Changing a minibinder against a host attachment protein

The target is a host attachment protein from Roseobacteraceae, or possibly one domain of it.

Target sequence: MKPVVTWIVLANAREARVVAHHGPGKGLVELPEQRWRAEKAPQPRDRAGVGHSIAGPGIAAVEQSDAQLHIDTRFAQDIVRRLGRSLDAKHFERLVLVAGPHMLGLLRAHLTDRLRDVITGEIVKDLSTQPMDVLEARLGDVIAV

The site includes the target's N-terminal residues Met1 to Val4, nearby Pro24, a stretch from Asp117 to Leu127 that contains a strand, and a helical patch from Arg138 to Ile143. The binder is a 63-residue minibinder with an N-terminal loop and three helices.

Starting binder: DSMQYSPKFRRLLRRIYRKLYRKAKAKGVSKGELKKLEKKVALHLHNYGSVKDAKKFVDELLQ

Folding the sequences together gives this model.
């Protein structure tokens, strides 16, 4: 009986990375080539050293929120495309998504049917910046590491 | 950090749990012991992926 290969995607709106689980007692292995970063959002500053006499704080915040959502959406789409290619290449058999509510919602909105078919679970928390020893401790109760 | 299993995974797990519950009832397994067996079965299905093998695992757990 062979264990399945599970990829665990840890994402937030700024970055994502993948750790792999190859079976019971084998721990988690970070995949350094599966690290991704979002584009930087445009800054709401139009003139250096000058106050914002034309655009009030409320208008600037709305424009920044729209631009940020576009960046976040493109990042989620990019993650899904990259996962789809790796699934097609048979690099993993099962997928777990780990992200906070905002990014998880964006990922779920853009998943293909093929990716949905291999997802076994989700953890609704941003763990994307945690070191490997913390990840192994926090995930050890739900995956036999 | 609790995992929320997908609807598809939960459907597979329920198929195995039907067998688990039937055998546990026949053997008089306590509610606390049954919860431990449920976790072992879920981990087995997650690690090995086969409903058929997980059902055999239930037989081994309760033989």
């Amino acid at each position: 009986m062979k264990p399945v290969v599970t990829w665990i995607v840890l994402a937030n709106a700024r970055e994502a990375r993948v750790v792999a689980h190859h079976g019971p007692g084998k721990g988690l292995v970070e995949l350094p080539e599966q690290r991704w970063r979002a584009e930087k959002a445009p800054q709401p500053r139009d003139r250096a050293g000058v106050g914002h006499s034309i655009a009030g704080p409320g208008i600037a915040a709305v424009e920044q929120s729209d631009a940020q959502l576009h960046i976040d959406t493109r990042f989620a789409q990019d993650i899904v495309r990259r996962l789809g290619r790796s699934l097609d290449a048979k690099h993993f058999e099962r997928l777990v998504l780990v992200a906070g509510p905002h990014m998880l919602g964006l990922l779920r909105a853009h998943l293909t049917d093929r990716l949905r078919d291999v997802i076994t679970g989700e953890i609704v928390k941003d763990l994307s910046t945690q070191p490997m020893d913390v990840l192994e401790a926090r995930l050890g109760d739900v995956i036999a590491v | 950090d609790s995992m929320q299993y997908s609807p598809k995974f939960r459907r597979l797990l329920r198929r195995i749990y039907r067998k688990l519950y039937r055998k546990a009832k026949a053997k008089g397994v306590s509610k606390g012991e049954l919860k431990k067996l449920e976790k072992k079965v879920a981990l087995h299905l997650h690690n090995y992926g086969s409903v058929k093998d997980a059902k055999k695992f239930v037989d081994e757990l309760l033989q």

Every structure and binding outcome here is computed, not measured. All changes are made in the binder, and each mutant is compared with the parent sequence, meaning the best design so far.

Problem. Lysine in place of Met3 and tyrosine in place of Asn47: good idea or bad idea for binding? Met3 rests against target Val96, Gly121 and Val142, while Asn47 touches target Pro24 and pairs its backbone with target Val4.

Solution. Bad idea; predicted binding drops. The mutant cannot be placed reliably, so its contacts are unknown. A charge among nonpolar residues may be costly, but either change could be responsible.

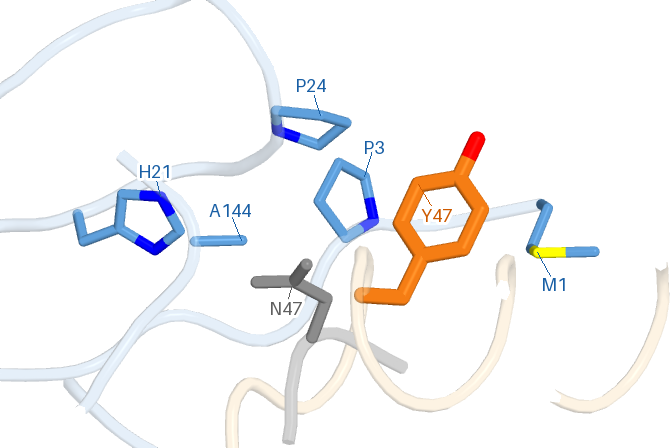
Tyrosine in place of Asn47 near target Pro3, His21 and Pro24, with the old side chain gray, the new one orange and target residues blue. Only one of the repeated predictions is pictured each time, with dashes for its possible hydrogen bonds; the description keeps to bonds found in a majority of the models.

Problem. Is the mutant with tyrosine in place of Ser2 and isoleucine in place of Gln4 an improvement? Ser2 grazes target Glu122 and Ile123, and Gln4 pairs its backbone with that same Glu122.

Solution. Yes, a predicted improvement, and it becomes the parent sequence. Both positions keep their contacts, and binder Asp1 now leans on target Arg138. Isoleucine and tyrosine suit an extended backbone and may steady the pairing, though their effects cannot be separated.

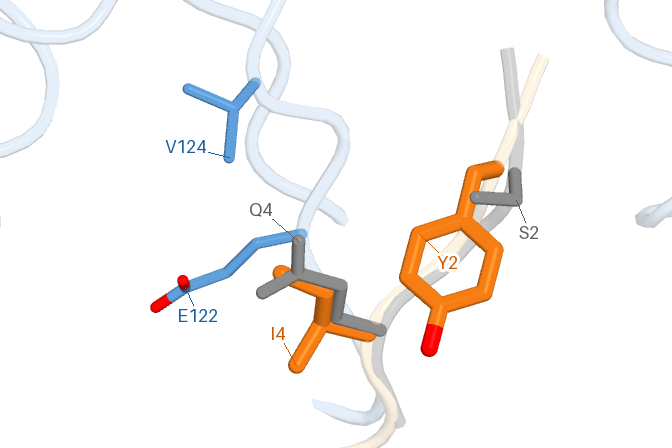
Tyrosine in place of Ser2 and isoleucine in place of Gln4, beside target Glu122 and Val124.

Problem. Say we put methionine in place of Tyr5, which only brushes target Thr120 and Gly121. Gain, loss, or no real change?

Solution. No real change is predicted, and the parent sequence stays. Methionine makes equally light contact, so this side chain probably contributes little. Some hydrogen bonds come and go elsewhere without an evident net effect.

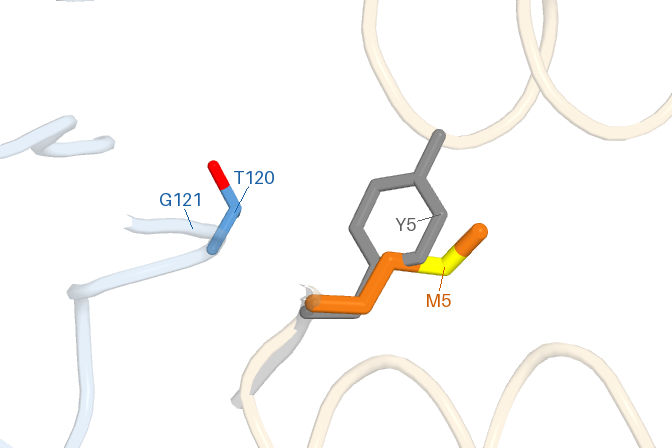
Methionine in place of Tyr5, beside target Thr120 and Gly121.

Problem. What is the binding outcome of leucine in place of Tyr48? The tyrosine lies across target Met1, Lys2, Pro3 and Pro24.

Solution. Predicted binding is impaired, and Tyr48 stays. No dependable model of the complex emerges. Leucine may be a poor substitute for a broad ring, since aromatic faces often stack well against proline.

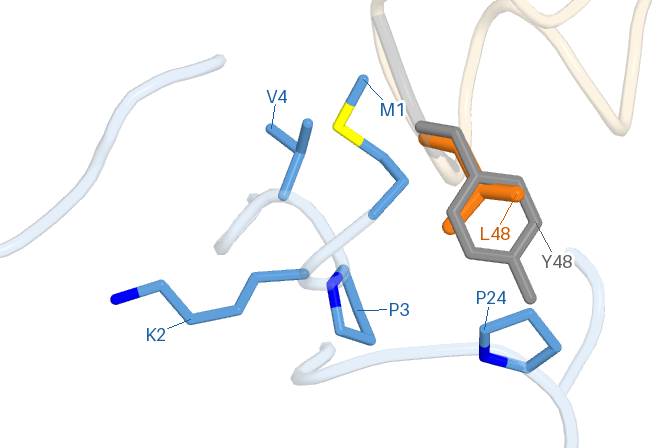
Leucine in place of Tyr48, near target Met1, Pro3 and Pro24.

Problem. Threonine in place of Met3 and isoleucine in place of Tyr48: good idea or bad idea? Met3 sits among target Val96, Gly121, Ile123, Val142 and Ile143, while Tyr48 covers the target's N-terminus and Pro24.

Solution. Bad idea; computed binding falls steeply. The binder's placement is uncertain. Both new side chains are smaller and may leave nonpolar surface uncovered, but their shares of the loss are unknown.

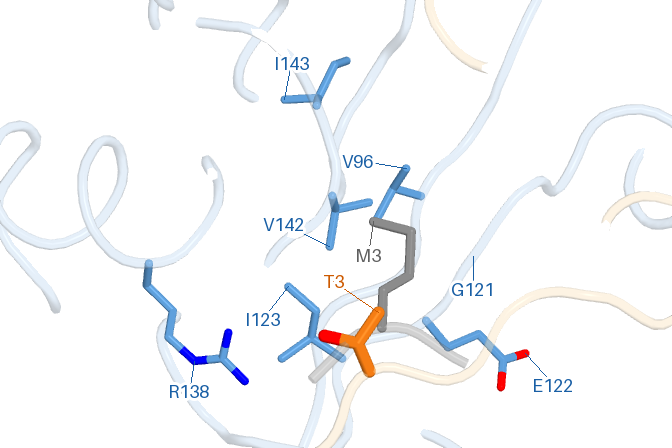
Threonine in place of Met3, near target Val96, Ile123 and Val142.

Problem. Does glutamine in place of Ile4, with arginine in place of Lys39, improve on the parent sequence? Ile4 pairs its backbone with target Glu122. Lys39 lies against target Asp141, forming a salt bridge and hydrogen bonding to its backbone.

Solution. No, it is a predicted step backward, with no trustworthy structure to inspect. Restoring glutamine may undo part of the earlier gain, or arginine may fit less well than lysine.

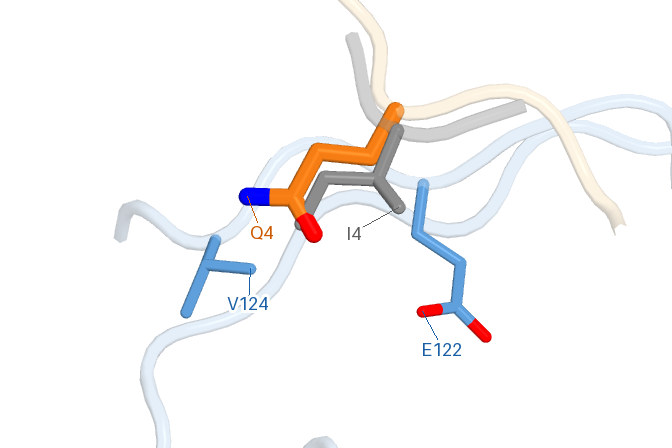
Glutamine in place of Ile4, beside target Glu122 and Val124.

Problem. Say we engineer methionine in place of His46, which touches target Thr6 and Thr120 and hydrogen bonds to the latter. Gain, loss, or no real change?

Solution. A large predicted gain, and Met46 is carried forward. It trades the histidine's contacts for packing against target Ile143, while binder Leu43 loses touch with target Ala144. A flexible, nonpolar side chain probably suits this spot better than a polar ring that must shed water to bind.

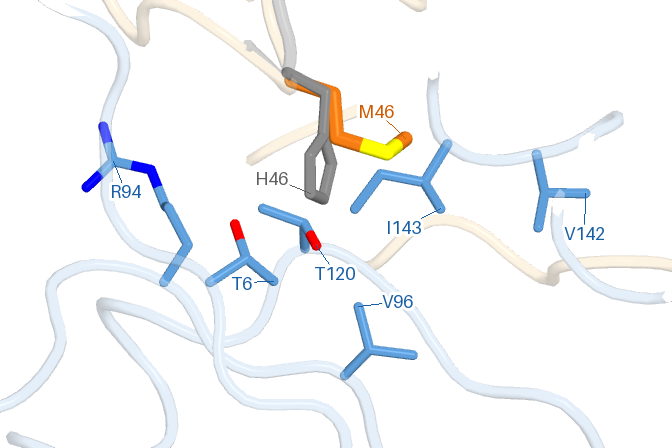
Methionine in place of His46, near target Thr6, Thr120 and Ile143.

Problem. How does binding fare with asparagine in place of Met3 and phenylalanine in place of Tyr48? Met3 occupies the patch around target Val96 and Ile123, and Tyr48 covers the target's N-terminus and Pro24.

Solution. Modelled binding is severely impaired. Phe48 keeps the tyrosine's contacts, but Asn3 finds no lasting partner, and binder Asp1 loses its salt bridges to target Lys125 and Arg138. This suggests a loosened binder loop, although the missing tyrosine hydroxyl could also matter.

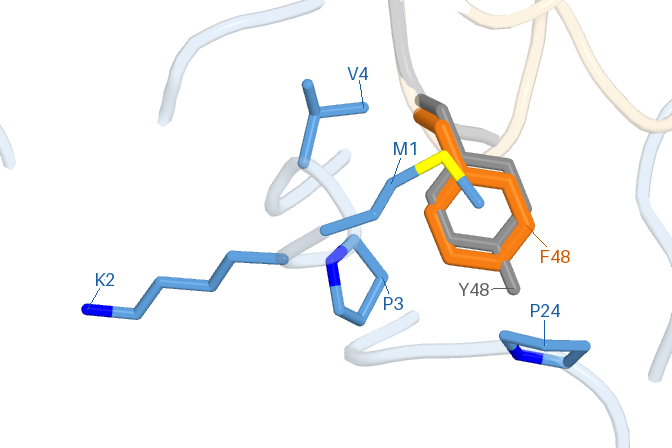
Phenylalanine in place of Tyr48, near target Met1, Pro3 and Pro24.

Problem. Tyrosine in place of Phe9, whose ring rests on target Thr120: good idea or bad idea?

Solution. Bad idea; expected affinity drops. Tyr9 still meets target Thr120, now joined by binder Met46, while binder Lys39 loses its hydrogen bond to target Asp141. The added hydroxyl may be hard to accommodate, but the contacts give no clear explanation.

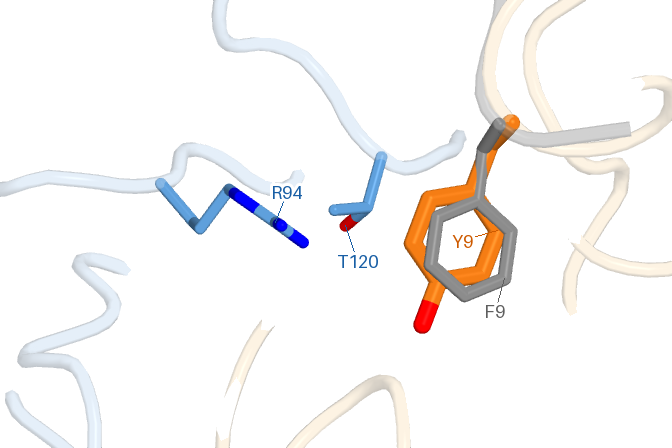
Tyrosine in place of Phe9, beside target Arg94 and Thr120.

Problem. Is isoleucine in place of Met3 an improvement? The methionine contacts target Val96, Gly121, Ile123 and Val142.

Solution. No, it is predicted to be on par, so Met3 stays. Isoleucine keeps those partners except Val96. The patch seems to accept another aliphatic side chain of similar size.

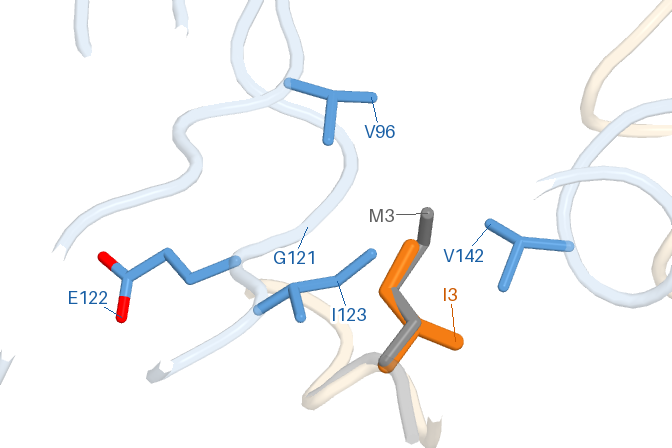
Isoleucine in place of Met3, near target Val96, Ile123 and Val142.

Problem. Say we put glutamate in place of Asp1 and arginine in place of Lys8. Asp1 forms salt bridges with target Lys125 and Arg138, as Lys8 does with target Asp117. Gain, loss, or no real change?

Solution. A computed gain, and both changes enter the parent sequence. Glu1 keeps its salt bridges and adds packing against target Ile123, Lys125 and Leu127. Arg8 touches target Asp117 without a salt bridge. Glutamate's longer reach is a plausible cause, though it is not tested alone.

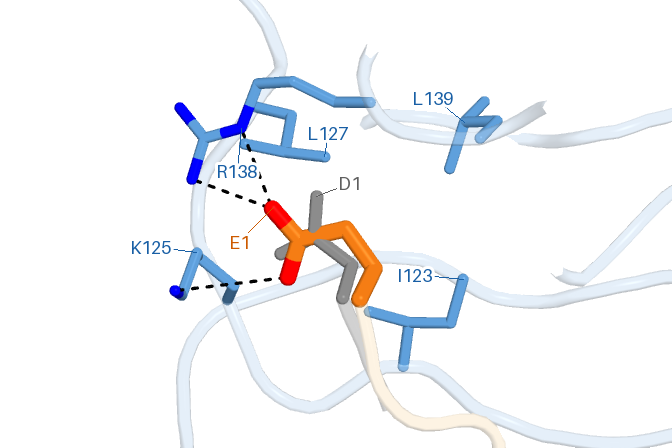
Glutamate in place of Asp1, near target Ile123, Lys125, Leu127 and Arg138.

Problem. What happens to binding with arginine in place of Tyr48, the ring spanning target Met1 to Pro3 and Pro24?

Solution. Predicted binding is greatly impaired. Arginine hydrogen bonds to the backbone of target Met1 but loses the ring's packing, and binder His44 also parts from that methionine. Polar contact apparently cannot repay the lost surface.

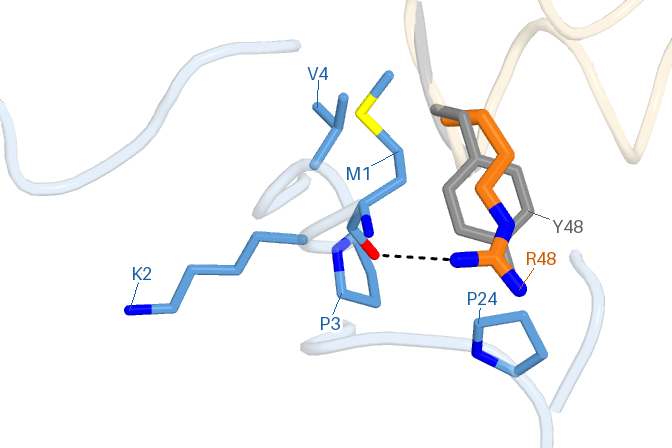
Arginine in place of Tyr48, near target Met1, Lys2 and Pro3.

Problem. Leucine in place of Ile4 and aspartate in place of Tyr48: good idea or bad idea? Ile4 pairs with the backbone of target Glu122, and Tyr48 lies over the target's N-terminus.

Solution. Bad idea; modelled binding drops sharply. Leu4 preserves the pairing, whereas Asp48 only skims target Val4 and Arg94. Losing the ring is the likelier cause, although leucine may contribute.

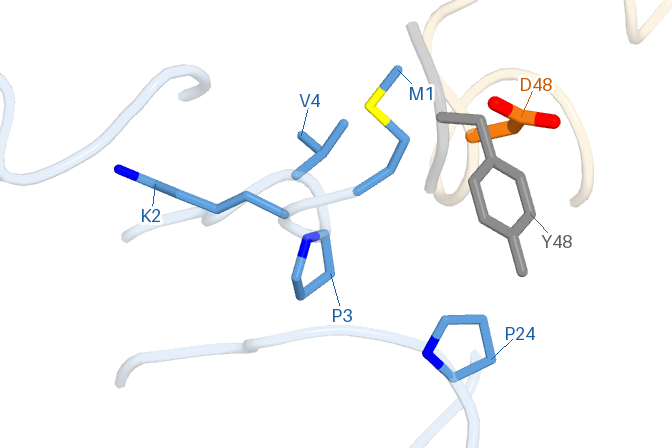
Aspartate in place of Tyr48, near target Pro3, Val4 and Pro24.

Problem. Does methionine in place of Tyr48 improve on the parent sequence? Again the tyrosine's partners are target Met1, Lys2, Pro3 and Pro24.

Solution. No, the prediction is a long step backward. Of these, methionine reaches only Met1 and Pro3, and binder His44 loses its contact with target Met1. As with leucine, being nonpolar seems insufficient without the ring's breadth.

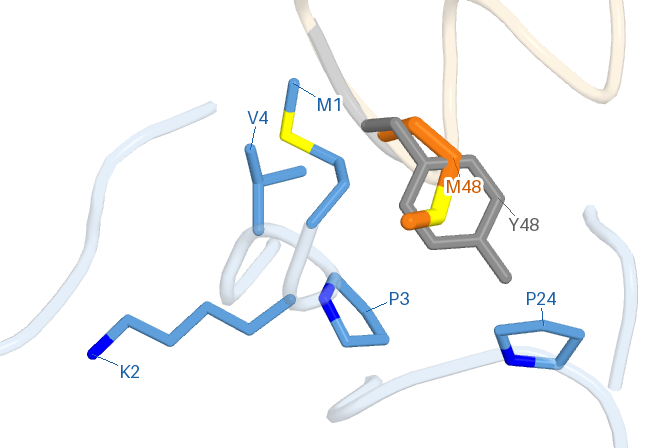
Methionine in place of Tyr48, near target Met1, Pro3 and Pro24.

Problem. Say we engineer glutamate in place of Leu12 and valine in place of Asn47. Leu12 has no consistent target partner, while Asn47 touches target Pro24 and pairs with the backbone of target Val4. Gain, loss, or no real change?

Solution. A predicted gain, and both changes are kept. Glu12 likewise lacks a partner. Val47 retains the old contacts and adds target Pro3, although binder Tyr48 slips off target Pro24. Binder Met46 regains target Ile143, and the backbone of binder Gly49 hydrogen bonds to target Arg94. Valine may suit the nonpolar prolines better, but glutamate could help indirectly.

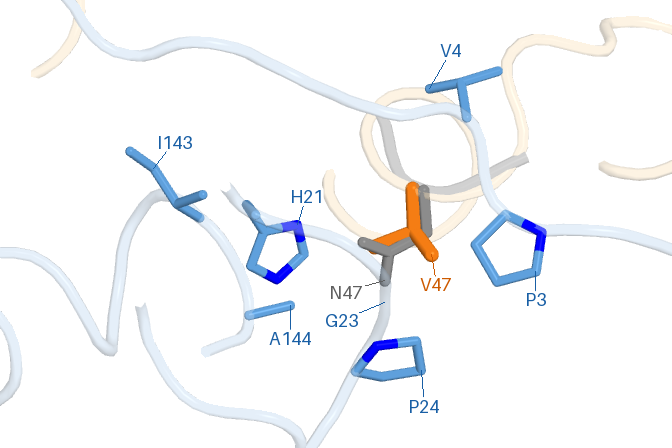
Valine in place of Asn47, near target Pro3, Val4 and Pro24.

Problem. What is the binding outcome of leucine in place of Phe9, which sits against target Thr120?

Solution. Computed binding is badly impaired. Leucine hardly reaches the threonine, and the binder shifts: its Tyr2 and Ile4 meet target Val124, while its Glu1 loses the salt bridges to target Lys125 and Arg138. The phenyl ring probably helps seat the whole binder.

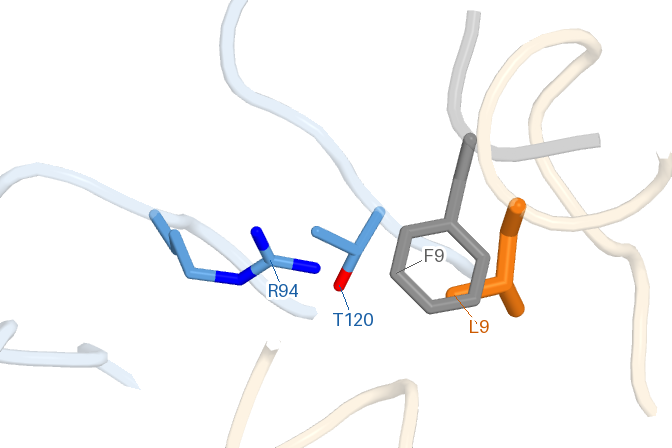
Leucine in place of Phe9, beside target Arg94 and Thr120.

Problem. Tyrosine in place of Met3 and asparagine in place of Arg8: good idea or bad idea? Met3 contacts target Val96, Gly121, Ile123 and Ile143. Arg8 rests on target Asp117 and hydrogen bonds to its backbone, close to the like charge of target Arg94.

Solution. Bad idea; predicted affinity falls. Tyr3 occupies the patch and hydrogen bonds to target Thr120 and Gly121, while Asn8 keeps only the backbone bond. Binder Glu1 loses packing and binder Ser6 loses a hydrogen bond to target Thr120. The ring may crowd the loop, or arginine's packing may be missed.

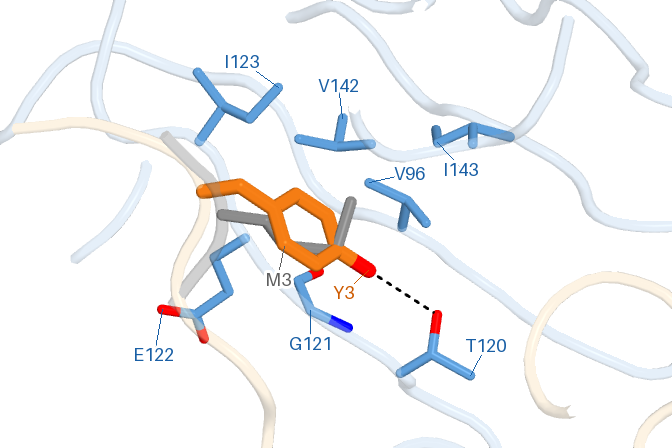
Tyrosine in place of Met3, near target Val96, Thr120 and Gly121.

Problem. Is lysine in place of Tyr2, with tyrosine in place of Met3, an improvement? Tyr2 grazes target Glu122 and Ile123, and Met3 fills the patch around target Val96.

Solution. No, it is a step backward in predicted binding. Lys2 stays peripheral, and Tyr3 again hydrogen bonds to target Thr120 and Gly121. Binder Ser6 loses the same bond as before, and binder Met46 leaves target Thr120 and Ile143. Crowding by Tyr3 would fit both of its mutants, though neither isolates it.

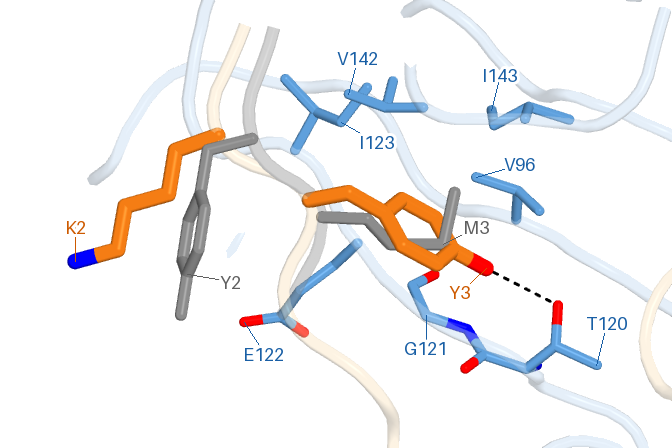
Lysine in place of Tyr2 and tyrosine in place of Met3, near target Thr120, Glu122 and Ile123.

The best design carries Glu1, Tyr2, Ile4, Arg8, Glu12, Met46 and Val47. It is predicted to bind far better than the start, and its interface is modelled with confidence.

Final binder: EYMIYSPRFRRELRRIYRKLYRKAKAKGVSKGELKKLEKKVALHLMVYGSVKDAKKFVDELLQ

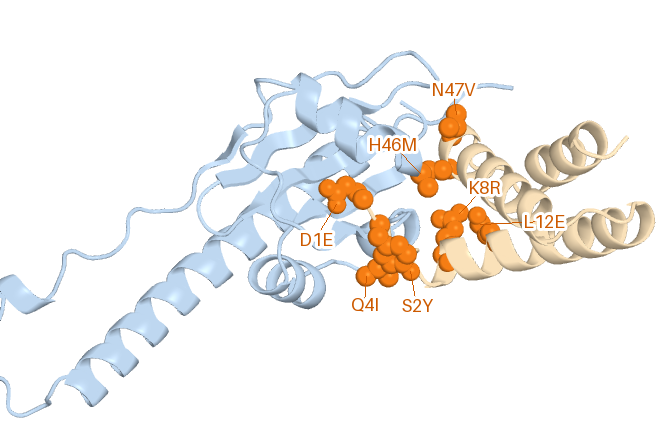
The final complex, with the target pale blue, the binder pale orange and side chains that differ from the start as orange spheres.

Against this target, the predictions favor a binder loop that runs along the target's strand, with binder positions 4 and 6 pairing with the backbone of target Glu122 and Thr120. They favor an acidic residue at position 1, glutamate in the best design, to meet target Lys125 and Arg138. Methionine or isoleucine suits position 3, on the nonpolar patch around target Ile123, while position 5 accepts either tyrosine or methionine.

In the binder's helices, they favor phenylalanine at position 9 against target Thr120, methionine at 46 between target Thr120 and Ile143, and tyrosine at 48 over the target's N-terminus. Met46 is the clearest gain from a single change. Valine at 47, beside the target's prolines, is supported only as part of a pair.

The predictions argue against leucine or tyrosine at position 9 and against non-aromatic residues at 48. Polar, charged or bulky residues at position 3 also look unfavorable, though each comes with a second change. Added hydrogen bonds do not appear to compensate for disturbing the nonpolar fit at these positions.